Biochemist: The target is a bacterial glycosyl transferase family 28 C-terminal domain-containing protein: MKILVTVGTTRFDSLIKYIDETFADSAIEFTFQIADGKYEPINFPFFTFNSEIDTYYNESDIVVCHAGAGTIYKLLGINKKTIIVPNTERTDNHQLDIADYMGTRGYAITVKDFSLLAEAIRKVTETELISFEKHDFDKTREIMLFSLGELDN

The starting binder is a nanobody, numbered sequentially along its chain: QVQLQESGGGLVQAGGSLRLSCTVSGRTSSRRFLGWFRQAAGKGREFVAAMSLGDGSTYHTDSVKGRFTISKDSAKNTMYLQMNSLKPEDTAVYYCAHFFREQLRGTLPESFNWGQGTQVTVSS

The predicted pose of the binder on its target:
């Protein structure tokens, strides 16, 4: 089972370190996209940025991502099994709002406590998530407006 | 962080032998490989040989099979490349590397840890 962990454009060292250390003996094949991260993974391969990141999306069975609207839209648009971990270290409350929206709607599994990641990985393989289709342009616009605090919660 | 230090390079006549050493310090993982890459003047780095830290499996590029042997002394934290029947084409800077299996196909260069390199020169 191949899992990409992607943090977008801003580092999320606590997540990367947690997965690297916690899943060291697992059969899971993690790859980390770490942006400007200061923690260098020991147990799994990593890269900072890659213009070919769509190749990693397609090759992975699961993507663990930060709550960046652009990344989430891409992943759900290709019906990727997605776990969202909002980055509370360097993010305003909009990442929490996006993560809650996607989790509540059943488009993805949202994880706020790293200790729940192992369970979320099992659950996302066993659970049928609601499809987020490219024809839902209005839903994408709503996500962007929701993340900016322009929609009623 | 892993740190790698090569030694054992030098000048040798064609048909001769050298043994390269790579001393390894720092934390590693059974998911990783230790190996050798080489870079001839004006060319990119190319794979020579590697050993899995998990199961000890060895891999050699075709041009060195039967001539080069990779081995490890875990007590000394040292990897060796025994190079026999050396040819002028083997002339290069040899780098010790610590990397993942995926990188044998030339992907994810940021996950490599490299030594500083040691020069091997084979005279005709």
């Amino acid at each position: 089972m191949k899992i990409l962990v992607t943090v977008g454009t801003t580092r999320f060292d606590s997540l990367i370190k947690y997965i690297d250390e916690t899943f060291a003996d697992s059969a899971i094949e993690f790859t980390f996209q770490i942006a400007d991260g200061k923690y260098e993974p020991i147990n799994f391969p990593f890269f900072t940025f890659n213009s070919e990141i769509d190749t990693y999306y397609n090759e992975s069975d699961i993507v663990v991502c930060h709550a960046g609207a652009g990344t989430i839209y891409k992943l759900l648009g290709i019906n990727k099994k997605t776990i969202i971990v909002p980055n509370t270290e360097r993010t305003d409350n909009h990442q929490l709002d996006i993560a809650d929206y996607m989790g509540t709607r059943g488009y993805a599994i949202t994880v706020k406590d790293f200790s729940l990641l192992a369970e979320a990985i099992r659950k996302v393989t066993e659970t049928e998530l609601i499809s987020f289709e490219k024809h839902d342009f209005d839903k994408t616009r709503e996500i962007m407006l929701f993340s900016l605090g322009e929609l009623d919660n | 962080q892993v740190q790698l230090q090569e030694s054992g390079g030098g000048l040798v006549q064609a048909g001769g032998s050298l043994r390269l050493s790579c001393t390894v310090s720092g934390r590693t993982s059974s998911r990783r490989f230790l190996g050798w890459f080489r870079q001839a003047a004006g060319k990119g780095r190319e794979f020579v040989a590697a050993m899995s830290l998990g199961d000890g499996s060895t891999y050699h590029t075709d041009s060195v099979k039967g001539r080069f042997t990779i081995s490890k002394d875990s007590a000394k934290n040292t990897m060796y490349l025994q190079m026999n029947s050396l040819k002028p084409e083997d002339t290069a800077v040899y780098y010790c590397a610590h990397f993942f299996r995926e990188q044998l196909r030339g992907t994810l260069p940021e996950s490599f840890n490299w030594g500083q390199g040691t020069q091997v020169t084979v005279s005709s």

Structural biologist: All the structures here are computed models, and the binding outcomes are predictions drawn from them, not measurements.

Biochemist: I'm tempted to drop F100E, in the binder's CDR3, from the panel. Would that mean missing a better binder?

Structural biologist: No, drop it; predicted binding declines sharply. F100 rests against target N43, F44 and P45, and with glutamate the binder finds no reliable pose. A charge is probably a poor replacement for an aromatic ring on this largely nonpolar patch.

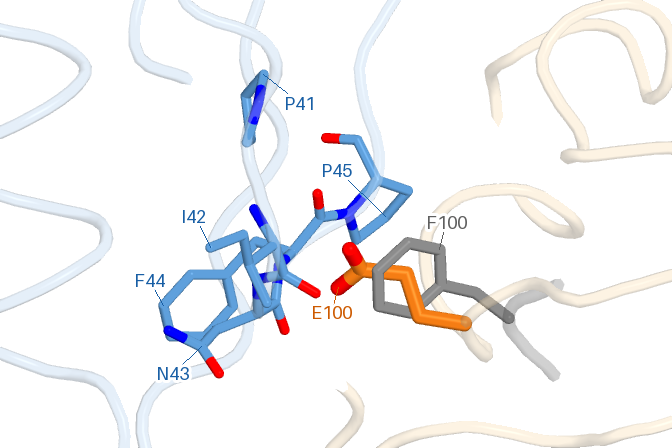
F100E overlaid on the earlier pose near target N43, F44 and P45, with the old side chain gray, the new one orange and target residues blue. The close-ups each come from a single predicted structure, whose polar contacts are dashed; the text goes by what most predictions agree on, which may be fewer bonds.

Biochemist: Would you keep the CDR1 variant R31S or drop it?

Structural biologist: Drop it; modelled binding suffers badly. Binder R31 hydrogen-bonds to the backbone of target A24 and S26 while lying against N43 and F44. Serine is presumably too short to span those loops, and the complex becomes uncertain.

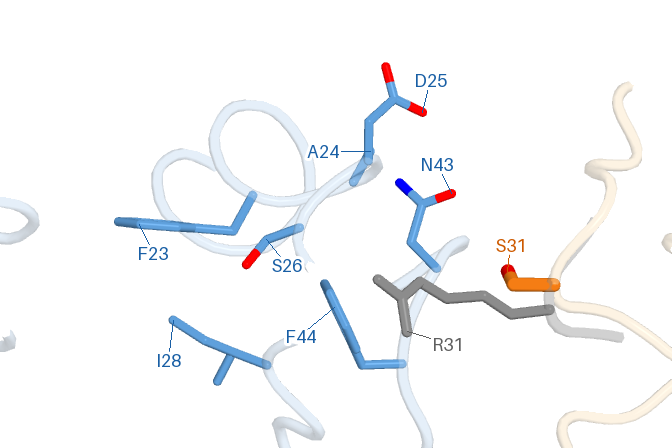
R31S overlaid on the earlier pose near target A24, S26, N43 and F44.

Biochemist: Would F33L, also in CDR1, leave the nanobody binding any differently?

Structural biologist: Yes, more strongly in the prediction, so this becomes the working design. Neither phenylalanine nor leucine touches the target consistently, which leaves the gain unexplained by contacts.

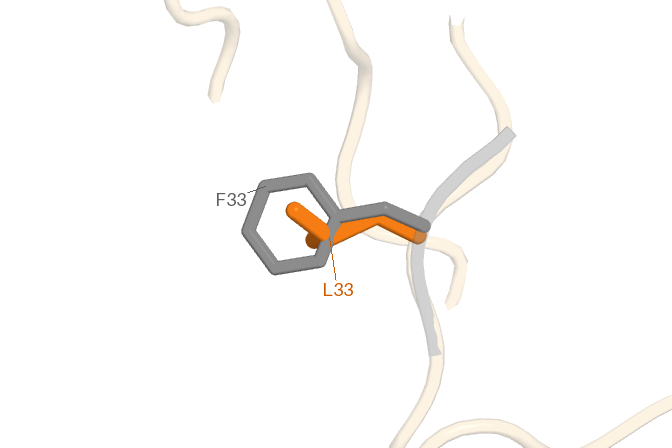
F33L, with no target residue near enough to draw.

Biochemist: Would you expect S29E in CDR1 to destabilise the complex?

Structural biologist: Yes, it is likely destabilised a great deal. Binder S29 nestles against target I42 and N43 and hydrogen-bonds to N43. Glutamate yields no trustworthy pose, perhaps because a longer, charged side chain cannot fit that close approach.

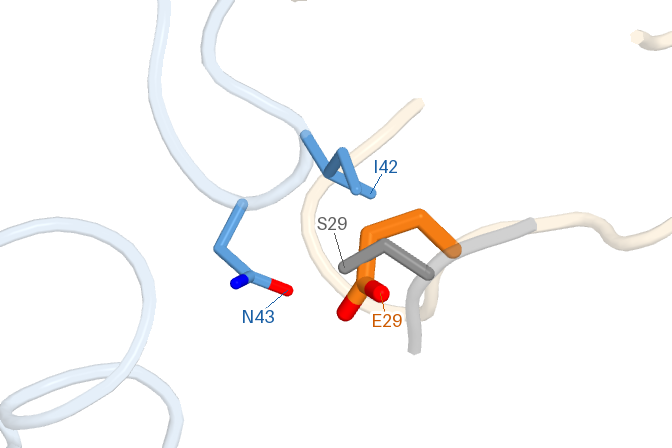
S29E beside target I42 and N43.

Biochemist: Suppose I leave out S29D. Would I be missing a better binder?

Structural biologist: No; predicted binding declines here too, though less steeply. Again no dependable pose replaces serine's contacts with target I42 and N43. Both acids fall short, suggesting that the site prefers something small and neutral.

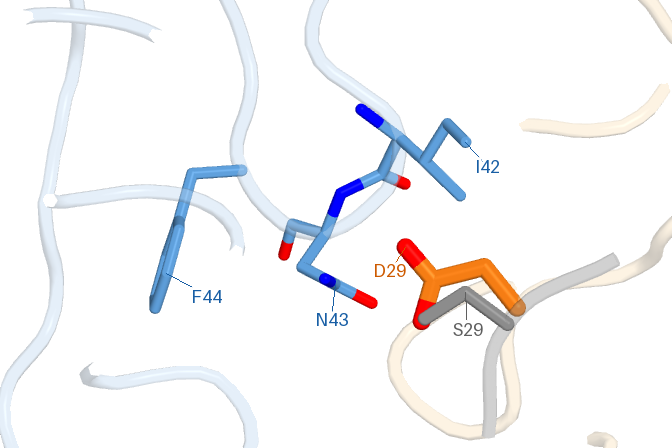
S29D overlaid on the earlier pose near target I42, N43 and F44.

Biochemist: Is R32L, in CDR1, one to keep or drop?

Structural biologist: Drop it; computed binding is much poorer. Binder R32 hydrogen-bonds to the backbone of target P41 and I42. Leucine's side chain has no donor to offer those carbonyls, which may be why the binder's placement becomes unclear.

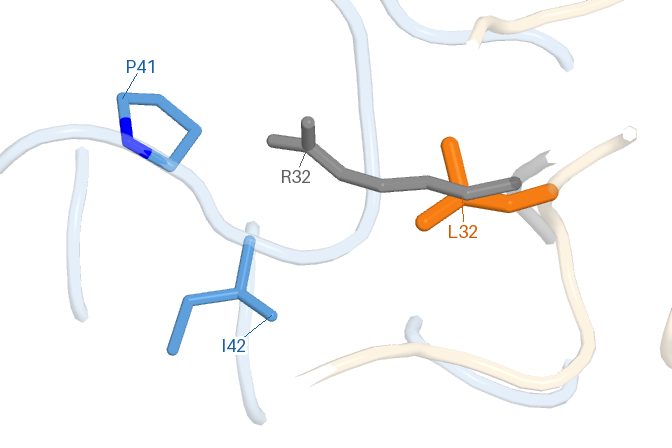
R32L beside target P41 and I42.

Biochemist: Would R32N bind any differently from the working design?

Structural biologist: Yes, far more weakly by prediction, and again without a convincing pose. Asparagine can donate hydrogen bonds, so polarity alone seems insufficient. Engaging the backbone of target P41 and I42 probably takes arginine's reach, its charge or both.

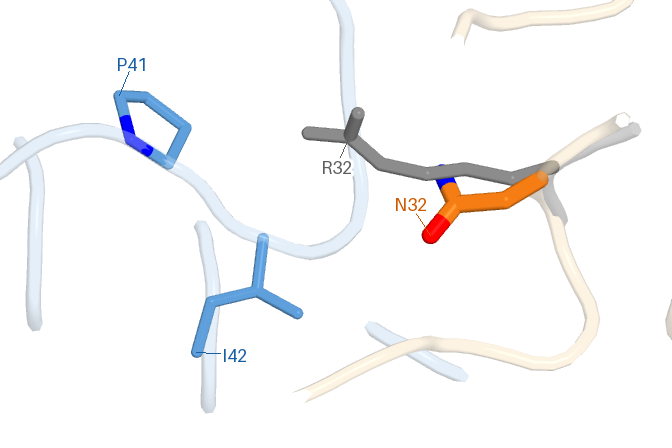
R32N beside target P41 and I42.

Biochemist: Would you expect Q103N in CDR3 to destabilise the complex?

Structural biologist: No, the complex is likely stabilised, and the substitution joins F33L in the working design. Neither amide makes lasting contact with the target. Elsewhere, binder R27 gains a salt bridge to target E21, so the shorter side chain may help indirectly.

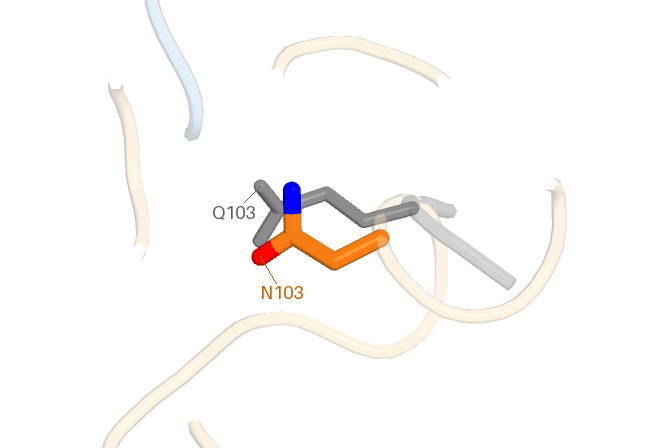
Q103N, with no target residue near enough to draw.

Biochemist: I'm inclined to cut F100M. Would that lose us a better binder?

Structural biologist: No, cut it; predicted binding falls a long way. Methionine keeps phenylalanine's contacts with target F44 and P45 but misses N43. Binder R31 loses backbone hydrogen bonds that the working design makes to target I28 and N43. Binder R27 trades its E21 salt bridge for a hydrogen bond to target Y39, and binder E102 settles against P45. Taken with F100E, this suggests that the flat, rigid ring matters beyond being hydrophobic.

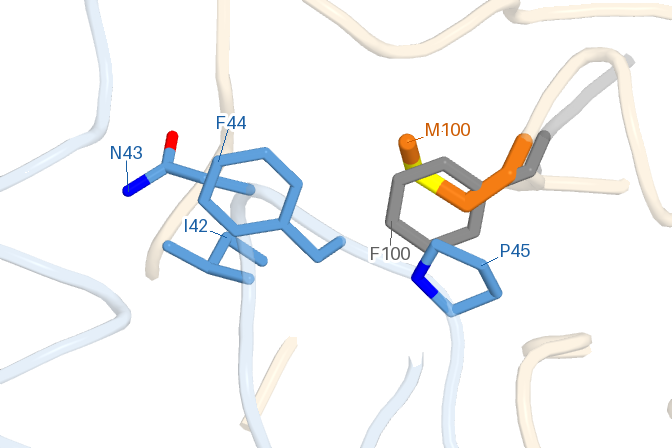
F100M beside target N43, F44 and P45.

Biochemist: Would you keep or drop T28S in CDR1?

Structural biologist: Drop it; modelled binding suffers. Threonine and serine both just graze target I42. However, binder R31 loses its bond to the target's N43 backbone and binder R32 stops packing against I42, although binder E102 now meets P45. Threonine's branch may help shape the loop that presents those arginines.

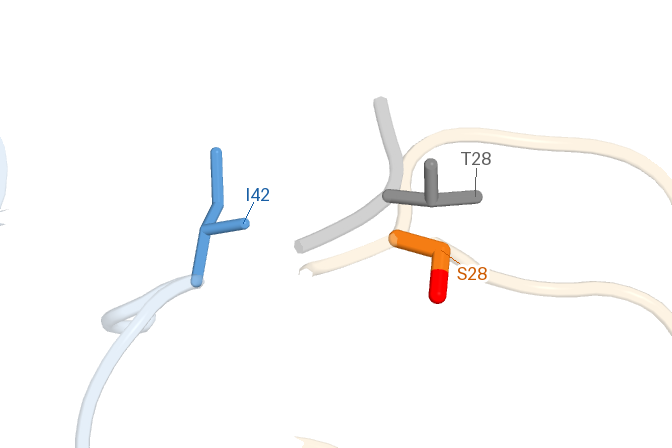
T28S beside target I42.

Biochemist: Would L108W in CDR3 change how the nanobody binds?

Structural biologist: Yes, it is predicted to bind more weakly. Binder L108 sits against target P45, F47 and Y56. Tryptophan retains F47 and Y56 and reaches target T31, but gives up P45. The bulkier ring apparently fits this hydrophobic patch less well.

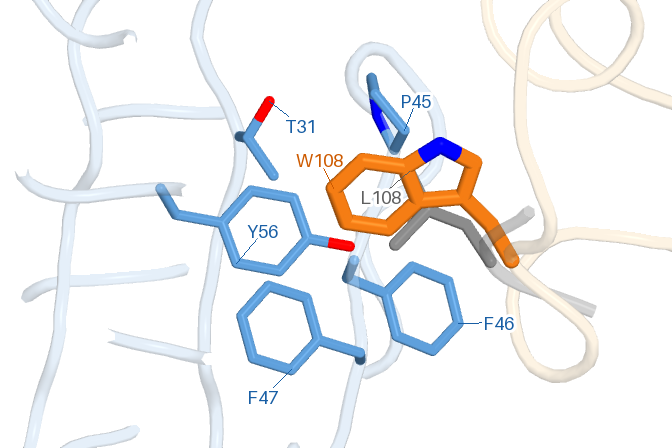
L108W among target T31, P45, F47 and Y56.

Biochemist: Is T107V, next door in CDR3, likely to destabilise the complex?

Structural biologist: Yes, the prediction is a less stable complex. Swapping a hydroxyl for a methyl leaves this position without regular target contact, as before. Binder R31 loses its hydrogen bond to the backbone of target I28, but the contacts don't show how the two changes connect.

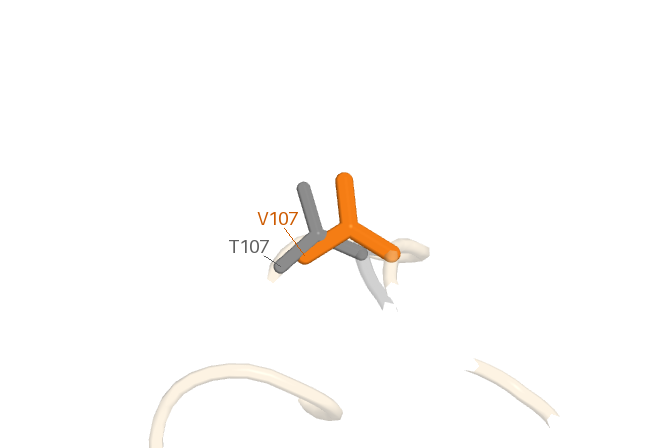
T107V, with no target residue near enough to draw.

Biochemist: I'm tempted to drop the CDR1 substitution R27F. Would I miss a better binder?

Structural biologist: No, drop it; expected binding declines heavily. Binder R27 pairs with target E21 and leans on I42, whereas phenylalanine cannot form a salt bridge and only brushes I42. As with T28S, binder R31 loses its N43 backbone bond, R32 loses its I42 packing and E102 picks up target P45. A long, basic side chain seems to help anchor CDR1.

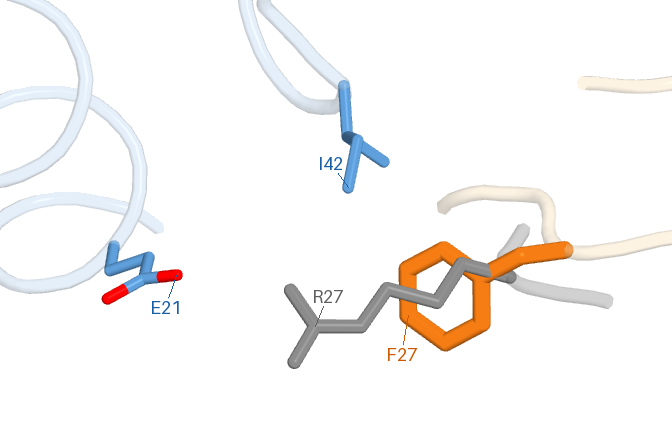
R27F with target E21 and I42.

Biochemist: And R32F: keep it or drop it?

Structural biologist: Drop it; predicted binding suffers severely, and no clear pose emerges. In the working design, binder R32 lies against target I42 as well as bonding to the P41 and I42 backbone. A ring could supply packing but not those bonds. Like leucine and asparagine, it lacks the long, charged donor this site appears to need.

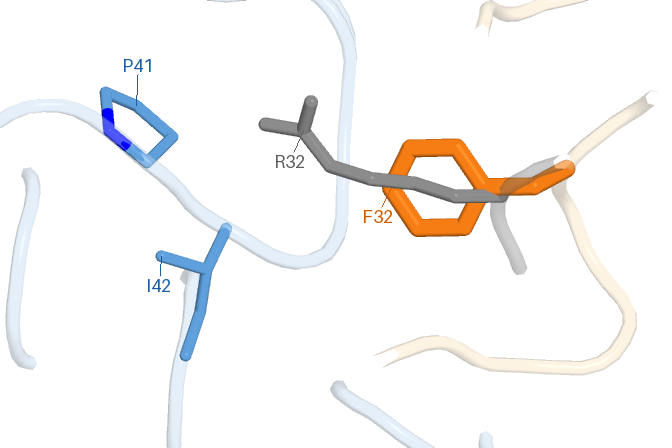
R32F beside target P41 and I42.

Biochemist: Would E110F in CDR3 bind any differently from the working design?

Structural biologist: Yes, much more weakly in the model. Binder E110 lies against target F47 and T48, hydrogen-bonding to both the backbone and side chain of T48. Phenylalanine leaves the pose unresolved, probably because an aromatic partner for F47 cannot make up for those bonds.

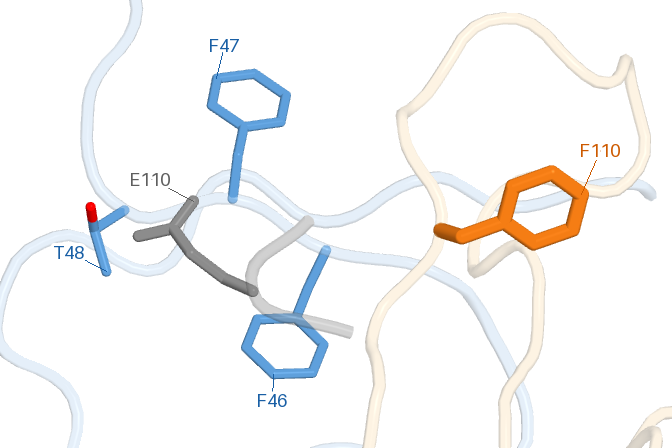
E110F overlaid on the earlier pose near target F46, F47 and T48.

Biochemist: Would you expect F112I in CDR3 to destabilise the complex?

Structural biologist: No, it is likely stabilised, and the working design takes on this substitution. Neither residue stays in contact with the target, but binder H98 now packs against target I42. The smaller side chain may let the binder settle differently around CDR3.

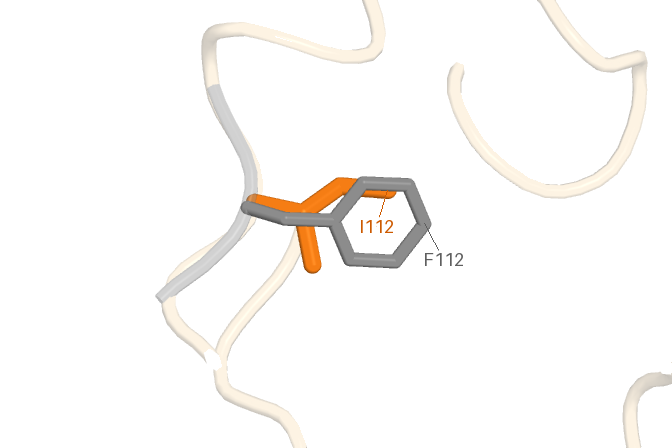
F112I, with no target residue near enough to draw.

Biochemist: Which design comes out best overall?

Structural biologist: The one carrying F33L, Q103N and F112I, with a confidently modelled interface and predicted binding far better than at the start: QVQLQESGGGLVQAGGSLRLSCTVSGRTSSRRLLGWFRQAAGKGREFVAAMSLGDGSTYHTDSVKGRFTISKDSAKNTMYLQMNSLKPEDTAVYYCAHFFRENLRGTLPESINWGQGTQVTVSS

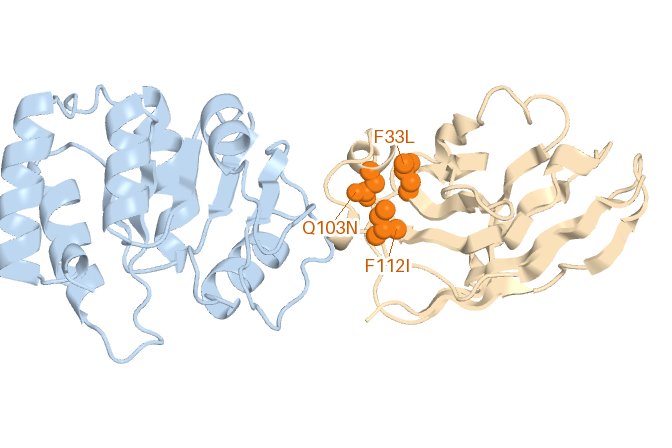
The whole final complex, with the target pale blue, the binder pale orange and the side chains changed from the start as orange spheres.

Biochemist: So what does this target want from a binder?

Structural biologist: The predictions favor a binder that grips the target's loop from P41 to T48 with backbone hydrogen bonds and snug packing. In CDR1, that means arginine at 31 for the backbone of target A24, S26, I28 and N43, arginine at 32 for P41 and I42, and a small, neutral serine at 29 for N43. Threonine is preferred at binder 28 and arginine at 27, although its salt bridge to target E21 is absent from the final model.

In CDR3, they favor an aromatic F100 over target N43 to P45, a moderately sized L108 against P45, F47 and Y56, and E110 as a hydrogen-bond acceptor for T48. Binder H98 against target I42 and S111 on the F46 backbone also take part, though neither is varied.

They argue against acids at binder 29 or 100, a flexible chain at 100, extra bulk at 108, and hydrophobic or short replacements for the arginines and E110. The predicted gains all come from slightly smaller side chains at binder 33, 103 and 112, which have no steady target contact. Even such positions need care, as T107V shows.